# A minibinder against a Streptomyces ricin B lectin domain

The starting design was a 67-residue minibinder that rested a loop and its second helix against a ricin B lectin domain-containing protein from Streptomyces. All structures and binding effects described here came from computer prediction, with none measured in a laboratory.

Target sequence: MIRPLKAVVLIAATTALIAPTAAQASPDGARGNHKNVRLEKVAAKDKAACFTMSGKTGKGATLRQAKCSKNSTQRWDIEGVLIGKPSDSYYLIINRKSGKCLHSGSKKSGSAITQQKCYAGNDKELWNLNNMRITNFWSKKSILSPNNKSGTKLKLGKKGGSVKDERWGLS

Starting binder: MKSKKTKELEEELNEYIEMFGAIGLVSPFFRKGKDGKFDLSKLSDEELEAMINFFKKLKKRREKEKQ

Folding the sequences together gives this model.
């Protein structure tokens, strides 16, 4: 990737006293952050099912899967909040259409996953992605796809009962 | 302890994780072991196969998109 960072730095040098302190991008920042990605079901056979907000931008809208597309309702930023080894790292999962974060408001298996205002201090919005499972910090349950059908509402699975239907890849 | 089949599946999946990790699509969610390979020991053969098939599908899709 050729970026005009050197040109941007030179422009910042012409305004020398205001040269931005660049946010420190560490190599683990790329490891901890993914921008503009889809979250796609691993075990979908010949289908492609992706995390989708149903086109609504409001708080409380539910997470679904749909046929994978280029629609911004299927595009996510995954931003690290607590970064350690993979099993101890937690992320916000931010919808690009709505600007809101995936949120688990219940510990009950089968419960819907919603979007809510992003707040990194909200344990209900923190997700671990270890071994391609997406597990909520607060509820300790992962995101389950009950079938490969487009439009299906996604839900919290059972702790410890995971099968390949709880695995999600970046695409 | 590991079967020959499991070792082969782990080797194949490691190659895919490296491939897609180099373009920023997967690898930070797997821990590297001391041998420099990803530690896949908590995955069943069924899970290994599913992940390999996912990456094969993704690779094919990306090859079509380059056309």
């Amino acid at each position: 990737m050729i970026r005009p960072l050197k040109a941007v730095v030179l422009i910042a040098a012409t305004t020398a006293l205001i040269a931005p302190t660049a946010a420190q991008a560490s190599p683990d920042g790329a490891r901890g952050n993914h921008k503009n990605v889809r979250l796609e079901k691993v075990a979908a056979k010949d289908k492609a099912a992706c995390f989708t907000m149903s086109g609504k931008t409001g708080k409380g809208a539910t997470l679904r899967q749909a046929k994978c597309s280029k629609n911004s309702t299927q595009r996510w930023d995954i931003e690290g909040v607590l970064i350690g080894k993979p099993s101890d790292s937690y992320y916000l999962i931010i919808n690009r259409k709505s600007g809101k974060c995936l949120h688990s408001g219940s510990k009950k298996s089968g419960s819907a996953i919603t979007q809510q205002k992003c707040y990194a201090g909200n344990d209900k919005e923190l997700w671990n992605l270890n071994n391609m499972r997406i597990t909520n910090f607060w509820s300790k349950k992962s995101i389950l796809s009950p079938n490969n059908k487009s439009g299906t509402k996604l839900k919290l699975g059972k702790k410890g009962g995971s099968v390949k239907d709880e695995r999600w890849g970046l695409s | 302890m590991k079967s020959k089949k499991t070792k082969e599946l782990e080797e194949e999946l490691n190659e895919y994780i490296e491939m897609f990790g180099a373009i920023g699509l997967v690898s930070p969610f797997f821990r590297k072991g001391k041998d420099g390979k990803f530690d896949l020991s908590k995955l069943s053969d069924e899970e290994l196969e599913a992940m390999i098939n996912f990456f094969k599908k993704l690779k094919k899709r990306r090859e079509k998109e380059k056309q």

In the binder's loop, Leu25, Pro28, Phe29 and Phe30 lay against the target's His34, Leu129, Asn131, Met132 and Leu170. On the helix, Met51, Phe54 and Phe55 gathered around the target's Met132, while Glu46, Glu47 and Arg61 formed salt bridges with its Lys164, Arg167 and Glu40, respectively.

Each variant was compared with the template, meaning the best design up to that point. Mutated residues always belong to the binder, and the partners they touch belong to the target.

## Either end of the second helix

The first mutation was Lys42 to Gly, in the loop before the second helix, where the lysine only grazed Asn131. Predicted binding improved, and this variant became the template. Gly42 made no lasting contact, although the binder's Arg31 now lay against the target's Lys85. Glycine may have let the loop turn more easily, but the contacts alone do not explain the gain.

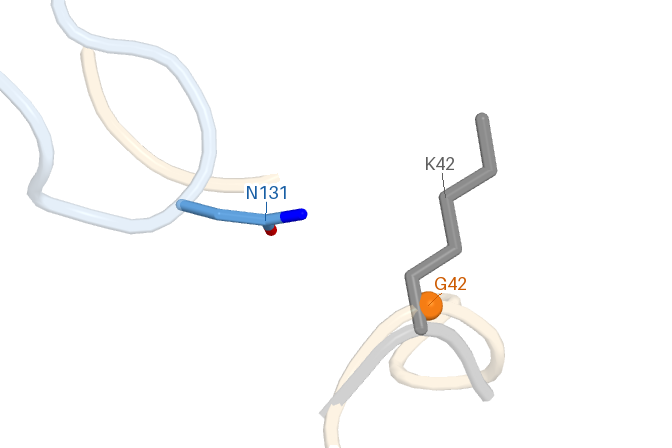
Lys42 to Gly near the target's Asn131, with the old side chain in gray, the new one in orange and target residues in blue. Dashes in these pictures mark polar contacts in a single prediction; some don't hold up in repeat predictions, and the text doesn't count them.

Ile23 to Pro came paired with Arg61 to Ala. Ile23, in the first helix, had no regular partner, while Arg61 formed a salt bridge with Glu40 close to the like-charged Arg38. The modelled interaction got much weaker, with no reliable placement of the binder. Proline can distort a helix and alanine cannot form a salt bridge, so either could have been responsible.

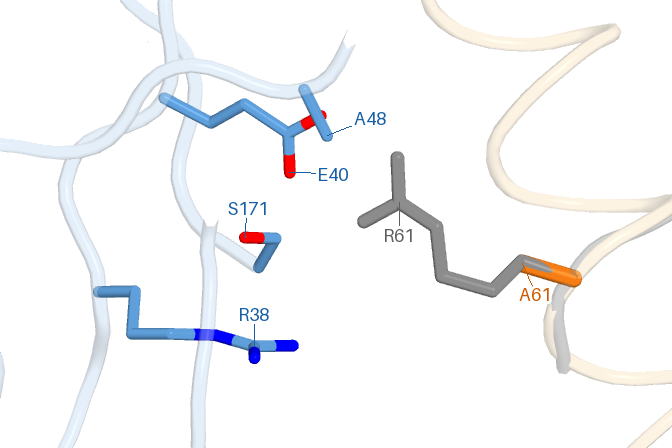
Arg61 to Ala, overlaid on the template's pose, with the target's Arg38, Glu40, Ala48 and Ser171.

## The surface around the target's Met132

One variant combined Phe30 to Trp with Phe54 to Leu. The loop's Phe30 had rested on Asn131 and Met132, and the helix's Phe54 on Glu40, Val42, Met132 and Gly169. The pair badly underperformed in silico and gave no trustworthy pose. With one ring enlarged and another removed, the cause was ambiguous.

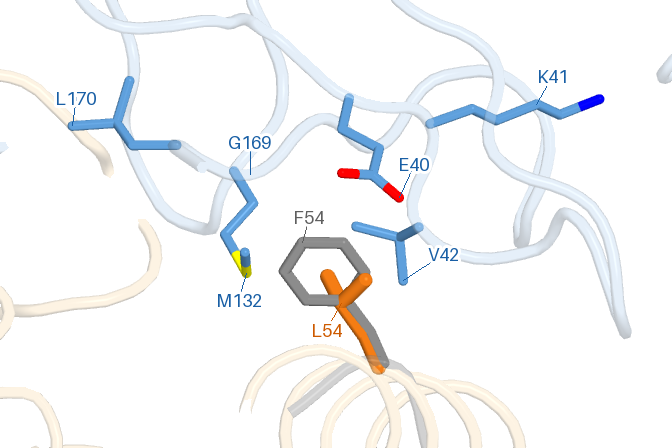
Phe54 to Leu, overlaid on the template's pose, with the target's Glu40, Val42, Met132 and Gly169.

Phe54 to Leu was then tested alone, at the same four contacts. Predicted binding fell sharply, and the binder again lacked a dependable position. This mutation was therefore enough to cause a large loss without Trp30. A flat ring probably covers the surface over Gly169, which has no side chain, better than branched leucine does.

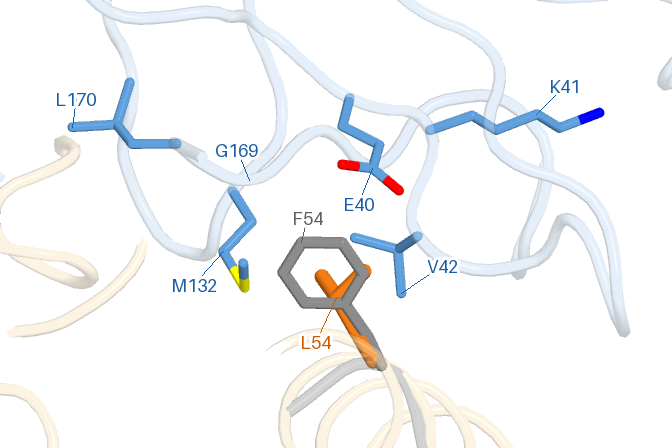
Phe54 to Leu alone, overlaid on the template's pose, near the target's Glu40, Val42, Met132 and Gly169.

Next came Glu10 to Leu with Met51 to Ala. Glu10, in the first helix, made no consistent contact, whereas Met51 touched Met132 and Arg167. This variant outperformed the template in silico and replaced it, keeping Gly42.

Leu10 had no partner either, and Ala51 touched only Met132. The binder's Leu25 now reached Ser171, its Phe29 reached Leu39, and its Ser27 made a backbone hydrogen bond to His34. Its Glu46 lost Lys164, and its Arg31 lost Lys85. The smaller alanine may have let the binder settle closer, or leucine may have steadied the first helix, but neither was tested alone.

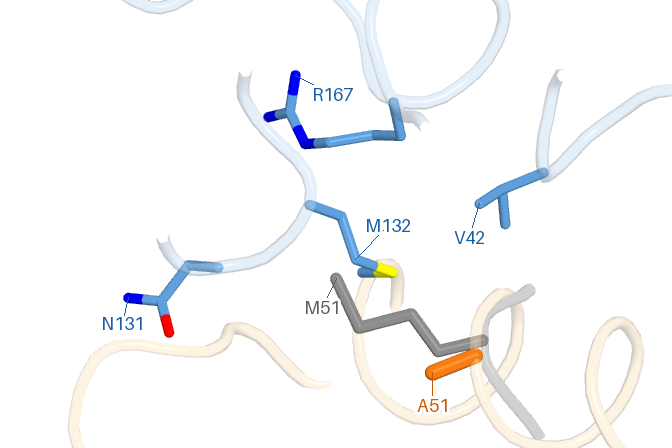
Met51 to Ala beside the target's Val42, Asn131, Met132 and Arg167.

## The binding loop and the start of the second helix

Leu25 to Val and Phe29 to Leu changed two loop residues at once. Leu25 had lain on Leu170 and Ser171. Phe29 had nestled among Leu39, Leu129, Met132, Ile134, Trp168, Gly169 and Leu170, its backbone hydrogen-bonded to that of Asn131. Together the mutations were predicted to impair binding severely. The binder shifted, leaving Val25 just brushing Leu170, and Leu29 just brushing Asn130 and Asn131. The smaller side chains probably filled this hydrophobic surface poorly.

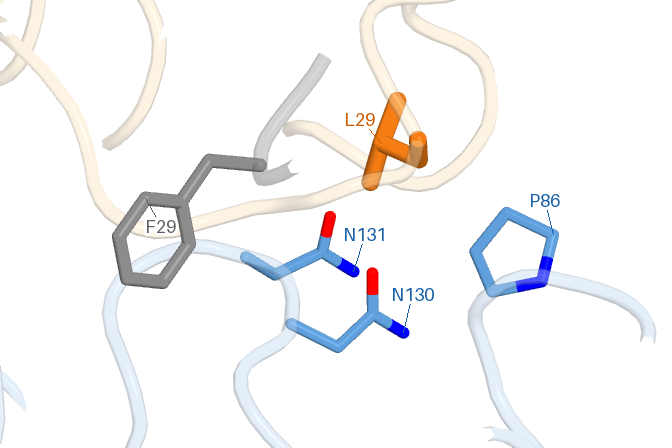
Phe29 to Leu, with the template overlaid on the new pose, near the target's Pro86, Asn130 and Asn131.

Leu25 to Val returned alongside Glu46 to Met, changing the contact with Leu170 and Ser171 and a helix residue that leaned on Val163. Predicted binding was greatly reduced. Met46 still touched Val163, but Val25 had no stable partner and the binder's Ser27 lost its bond to His34. Valine may be too short to reach the target here.

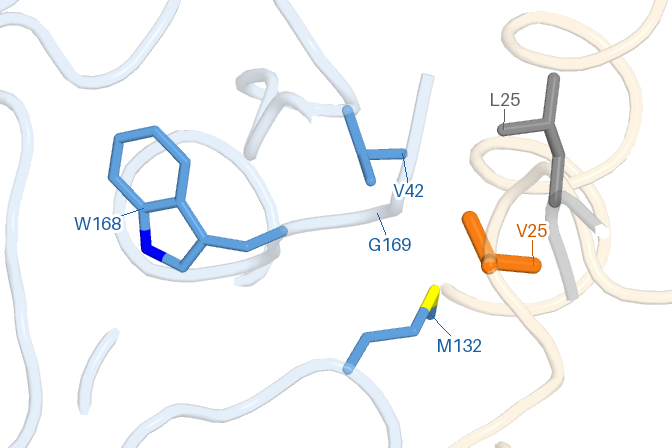
Leu25 to Val, with the template overlaid on the new pose, near the target's Val42, Met132, Trp168 and Gly169.

Glu46 to Met was also made by itself, opposite Val163. The modelled interaction weakened, though by less than with the pair, suggesting that Val25 had added to that loss. Methionine kept the Val163 contact, while the binder's Pro28 came off His34. Glutamate's charge may suit a site near the target's Lys164 and Arg167.

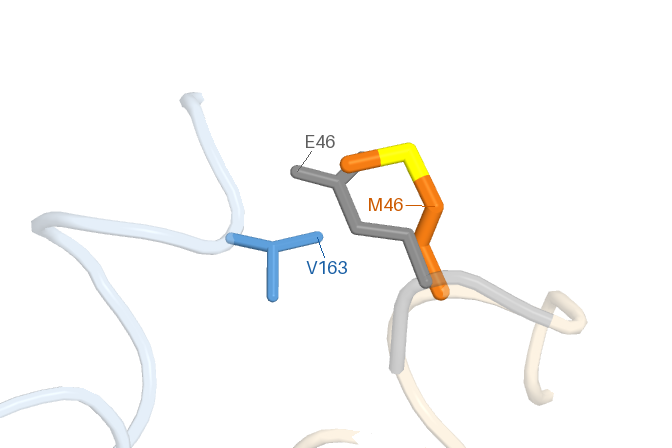
Glu46 to Met beside the target's Val163.

Another variant joined Leu25 to Ile with Arg31 to Leu. Leu25 covered Leu170 and Ser171, while Arg31 touched Ala30 and Pro86 and hydrogen-bonded to Ser89 and the Gly84 backbone. The result was far poorer predicted binding. Ile25 held no contact, and Leu31 lay against Pro86 and the target's own Arg31. Leucine's side chain cannot make arginine's hydrogen bonds, and isoleucine branches close to the backbone as valine does, so both may have contributed.

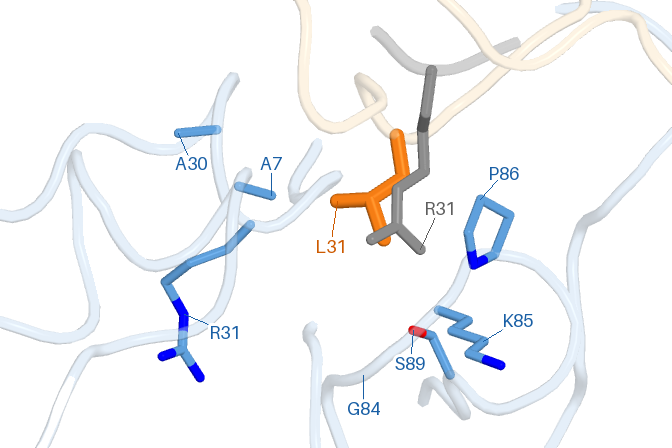
Arg31 to Leu among the target's Ala30, Arg31, Gly84, Pro86 and Ser89.

Phe29 to Trp enlarged the ring in the pocket lined by Leu39, Leu129 and Ile134. It was predicted to impair binding. The pose shifted and Trp29 settled outside the pocket, against Lys85, Pro86, Ser89 and Tyr91, while the binder's Leu25 moved from Leu170 to Met132. The double ring was probably too bulky for the original site.

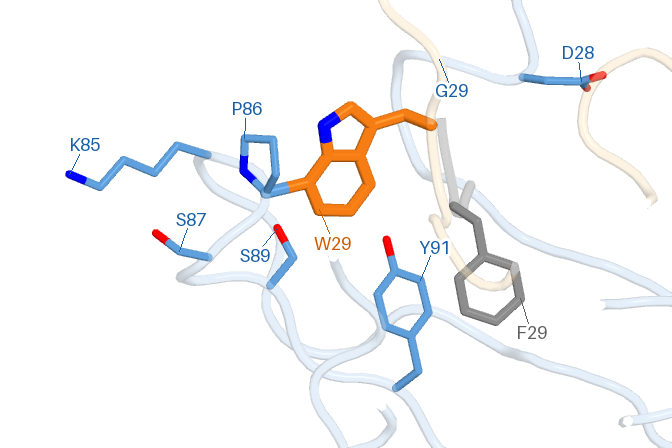
Phe29 to Trp, with the template overlaid on the new pose, near the target's Lys85, Pro86, Ser89 and Tyr91.

## The second helix and neighbouring loop positions

Phe30 to Leu was combined with Glu47 to Gly. Both original residues touched Met132, and Glu47 also met Val163 and formed salt bridges with Arg133 and Arg167. This variant fell far below the template in silico. In a shifted pose, Leu30 had no firm contact and Gly47 only skimmed Met132 and Arg167. Glycine removes the charge and tends to loosen helices, though Leu30 may have shared the blame.

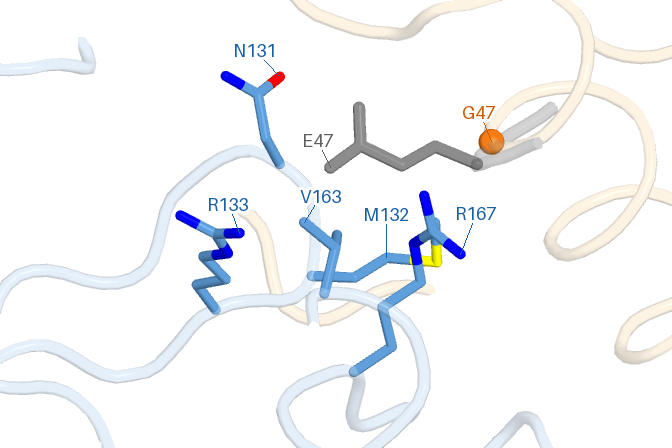
Glu47 to Gly near the target's Met132, Arg133, Val163 and Arg167.

Phe54 to Glu placed an acid where the ring had covered Glu40, Val42 and Gly169. Predicted binding dropped steeply, and no convincing pose emerged. Like leucine, glutamate lacks the broad aromatic face, and it would probably also be repelled by Glu40.

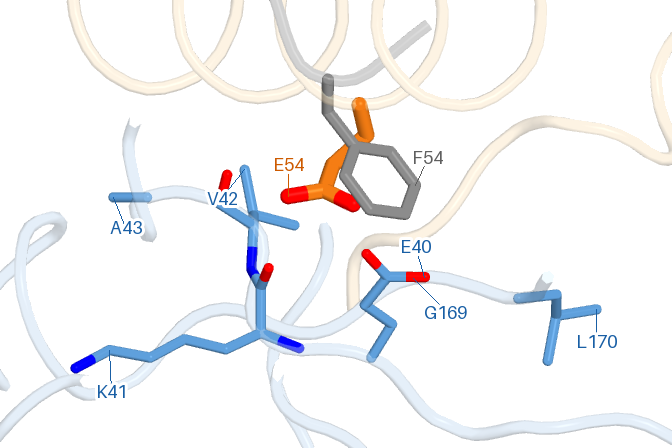
Phe54 to Glu, overlaid on the template's pose, with the target's Glu40, Val42 and Gly169.

Glu47 to Gln swapped the partner of Arg133 and Arg167 for a neutral residue of similar size. The modelled interaction became much weaker, and the binder could not be placed with confidence. Because the shape hardly changed, the negative charge was probably what the two arginines required.

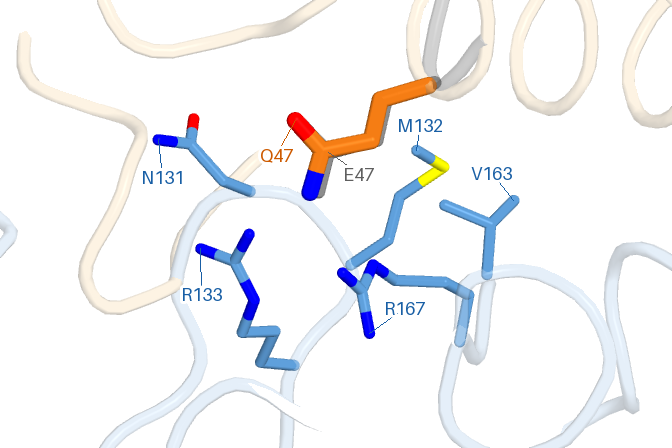
Glu47 to Gln, overlaid on the template's pose, with the target's Met132, Arg133, Val163 and Arg167.

Glu46 to Leu changed the residue resting on Val163. A large reduction in predicted binding followed. Leu46 scarcely reached Val163, and as the binder shifted, its Leu25 left Leu170 and its Ser27 lost His34. As with methionine, a hydrophobic side chain seemed a poor substitute for an acid near this positively charged patch.

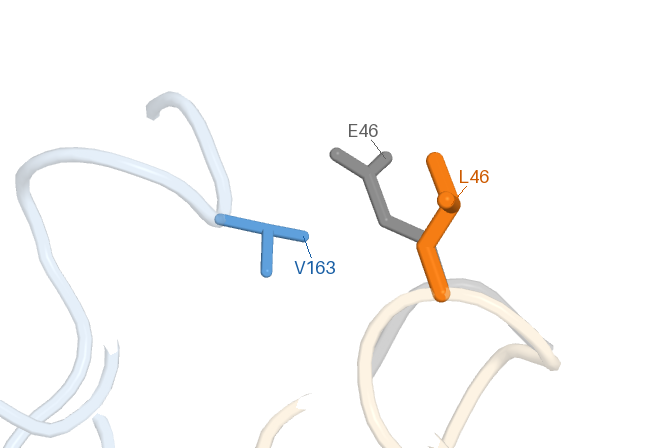
Glu46 to Leu beside the target's Val163.

Leu43 to Tyr was tried together with Glu47 to Gln. Leu43, in the loop before the helix, had touched Asn131, and Glu47 had bridged Arg133 and Arg167. The variant heavily underperformed in silico, with no credible pose. Gln47 alone had already done the same, so little could be learned about tyrosine.

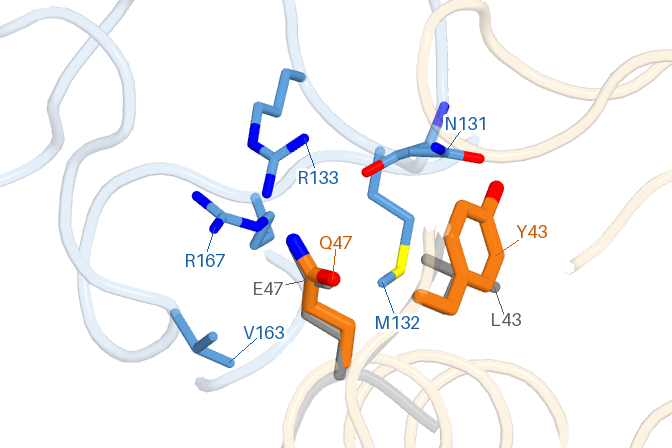
Glu47 to Gln and Leu43 to Tyr, overlaid on the template's pose, with the target's Asn131, Met132, Arg133 and Arg167.

## The middle of the binding loop

Val26 to Ile added one carbon to a residue in only faint contact with Leu170. Predicted binding was reduced. Ile26 gained Met132, but the pose shifted, separating the binder's Phe29 from Leu39, Leu25 from Ser171 and Ser27 from His34. The new contact apparently came at the expense of the loop's overall fit.

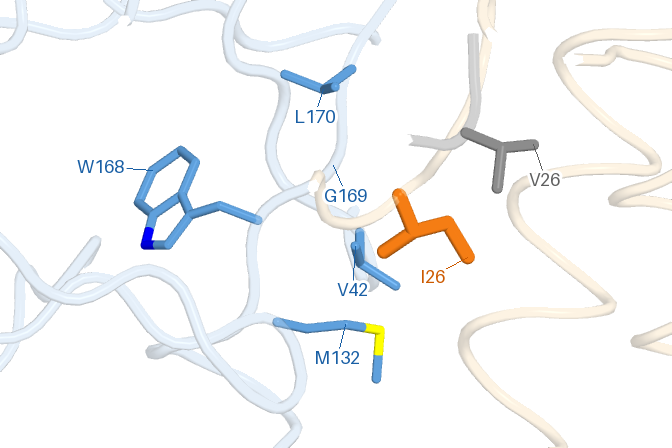
Val26 to Ile, with the template overlaid on the new pose, near the target's Val42, Met132, Gly169 and Leu170.

Phe29 to Arg introduced a charge at the position enclosed by Leu39, Leu129, Ile134 and their neighbours. It was predicted to impair binding greatly. The binder adopted a different pose, with Arg29 merely grazing Pro86. Burying a charge among hydrophobic side chains is costly, which probably kept arginine out.

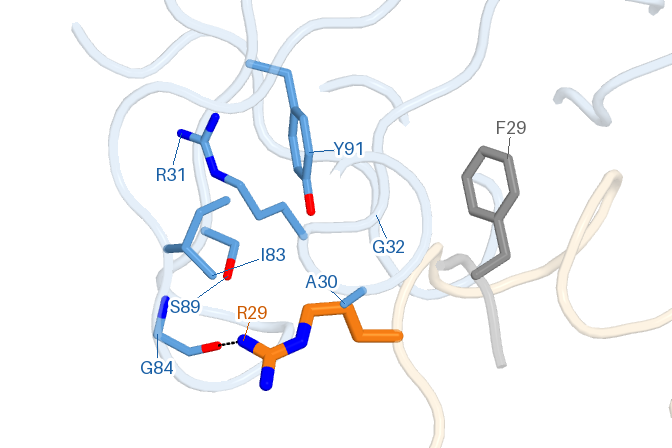
Phe29 to Arg, with the template overlaid on the new pose, near the target's Ile83, Gly84, Ser89 and Tyr91.

Phe29 to Tyr came with Lys34 to Glu. Phe29 had filled the same pocket, and Lys34 had no regular partner. The modelled interaction weakened drastically. The pose shifted, and neither new residue kept a contact. The pocket may have no room or partner for a hydroxyl, although the charge reversal at position 34 could also have mattered.

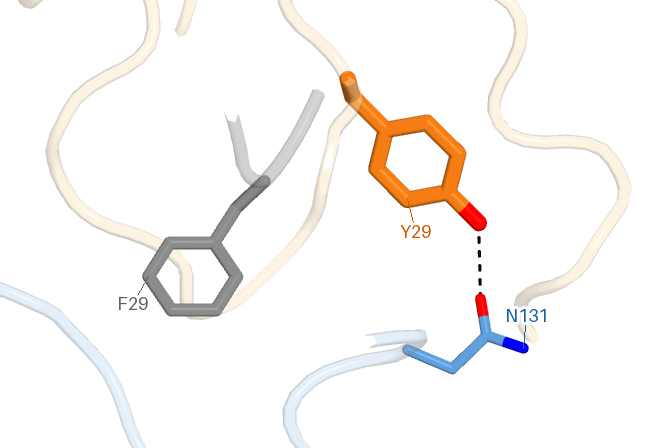
Phe29 to Tyr, with the template overlaid on the new pose, near the target's Asn131.

Pro28 to Gln replaced a ring that sat against His34, Tyr91 and Leu129. Predicted binding suffered a large loss. In an altered pose, Gln28 made only glancing contact with the target's Arg31, Lys85, Ser89 and Tyr91. Proline probably both fitted this surface and stiffened the backbone next to the binder's Phe29.

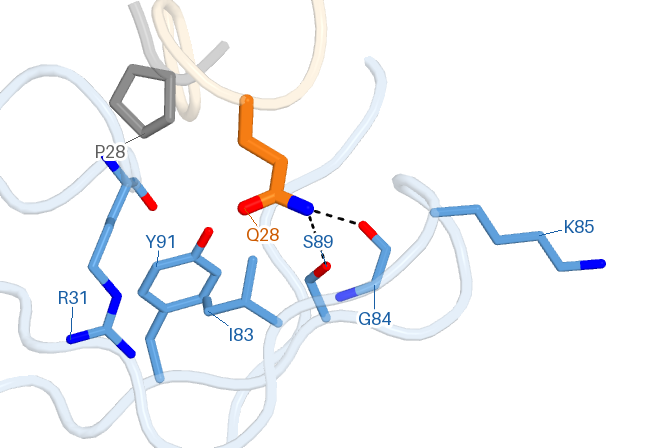
Pro28 to Gln, with the template overlaid on the new pose, near the target's Arg31, Lys85, Ser89 and Tyr91.

## The whole interface

The best design carried Lys42 to Gly, Glu10 to Leu and Met51 to Ala. It far outperformed the starting design in silico, and its interface was predicted with confidence.

Final binder: MKSKKTKELLEELNEYIEMFGAIGLVSPFFRKGKDGKFDLSGLSDEELEAAINFFKKLKKRREKEKQ

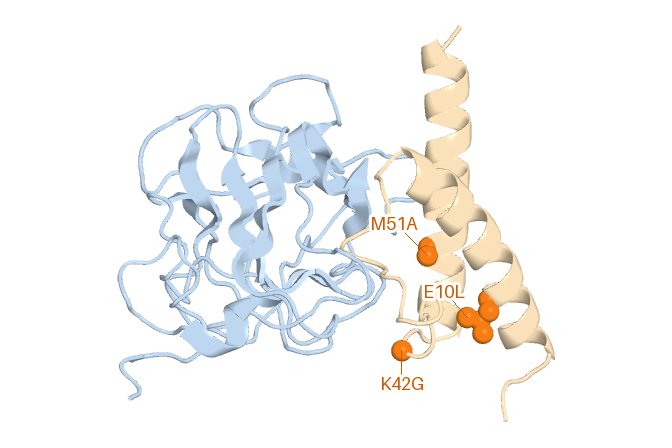
The final complex, with the target in pale blue, the binder in pale orange and side chains that differ from the start as orange spheres.

The predictions favored three anchors on the binder: phenylalanine at 29 in the pocket around the target's Leu39, Leu129 and Ile134, phenylalanine at 54 over Val42 and Gly169, and glutamate at 47 against Arg133 and Arg167. Around them, they favored proline at 28, valine at 26, glutamate at 46 and probably leucine at 25. Glycine at 42 helped, as did alanine at 51 and leucine at 10 as a pair. The binder's Phe30, Arg31 and Arg61 also made contacts, but were only changed alongside other residues, so their individual worth remained uncertain.

On these predictions, a designer should avoid resizing or charging either aromatic anchor, removing the negative charge at 46 or 47, or adding bulk that pushes the loop away from the target's His34 and Leu170.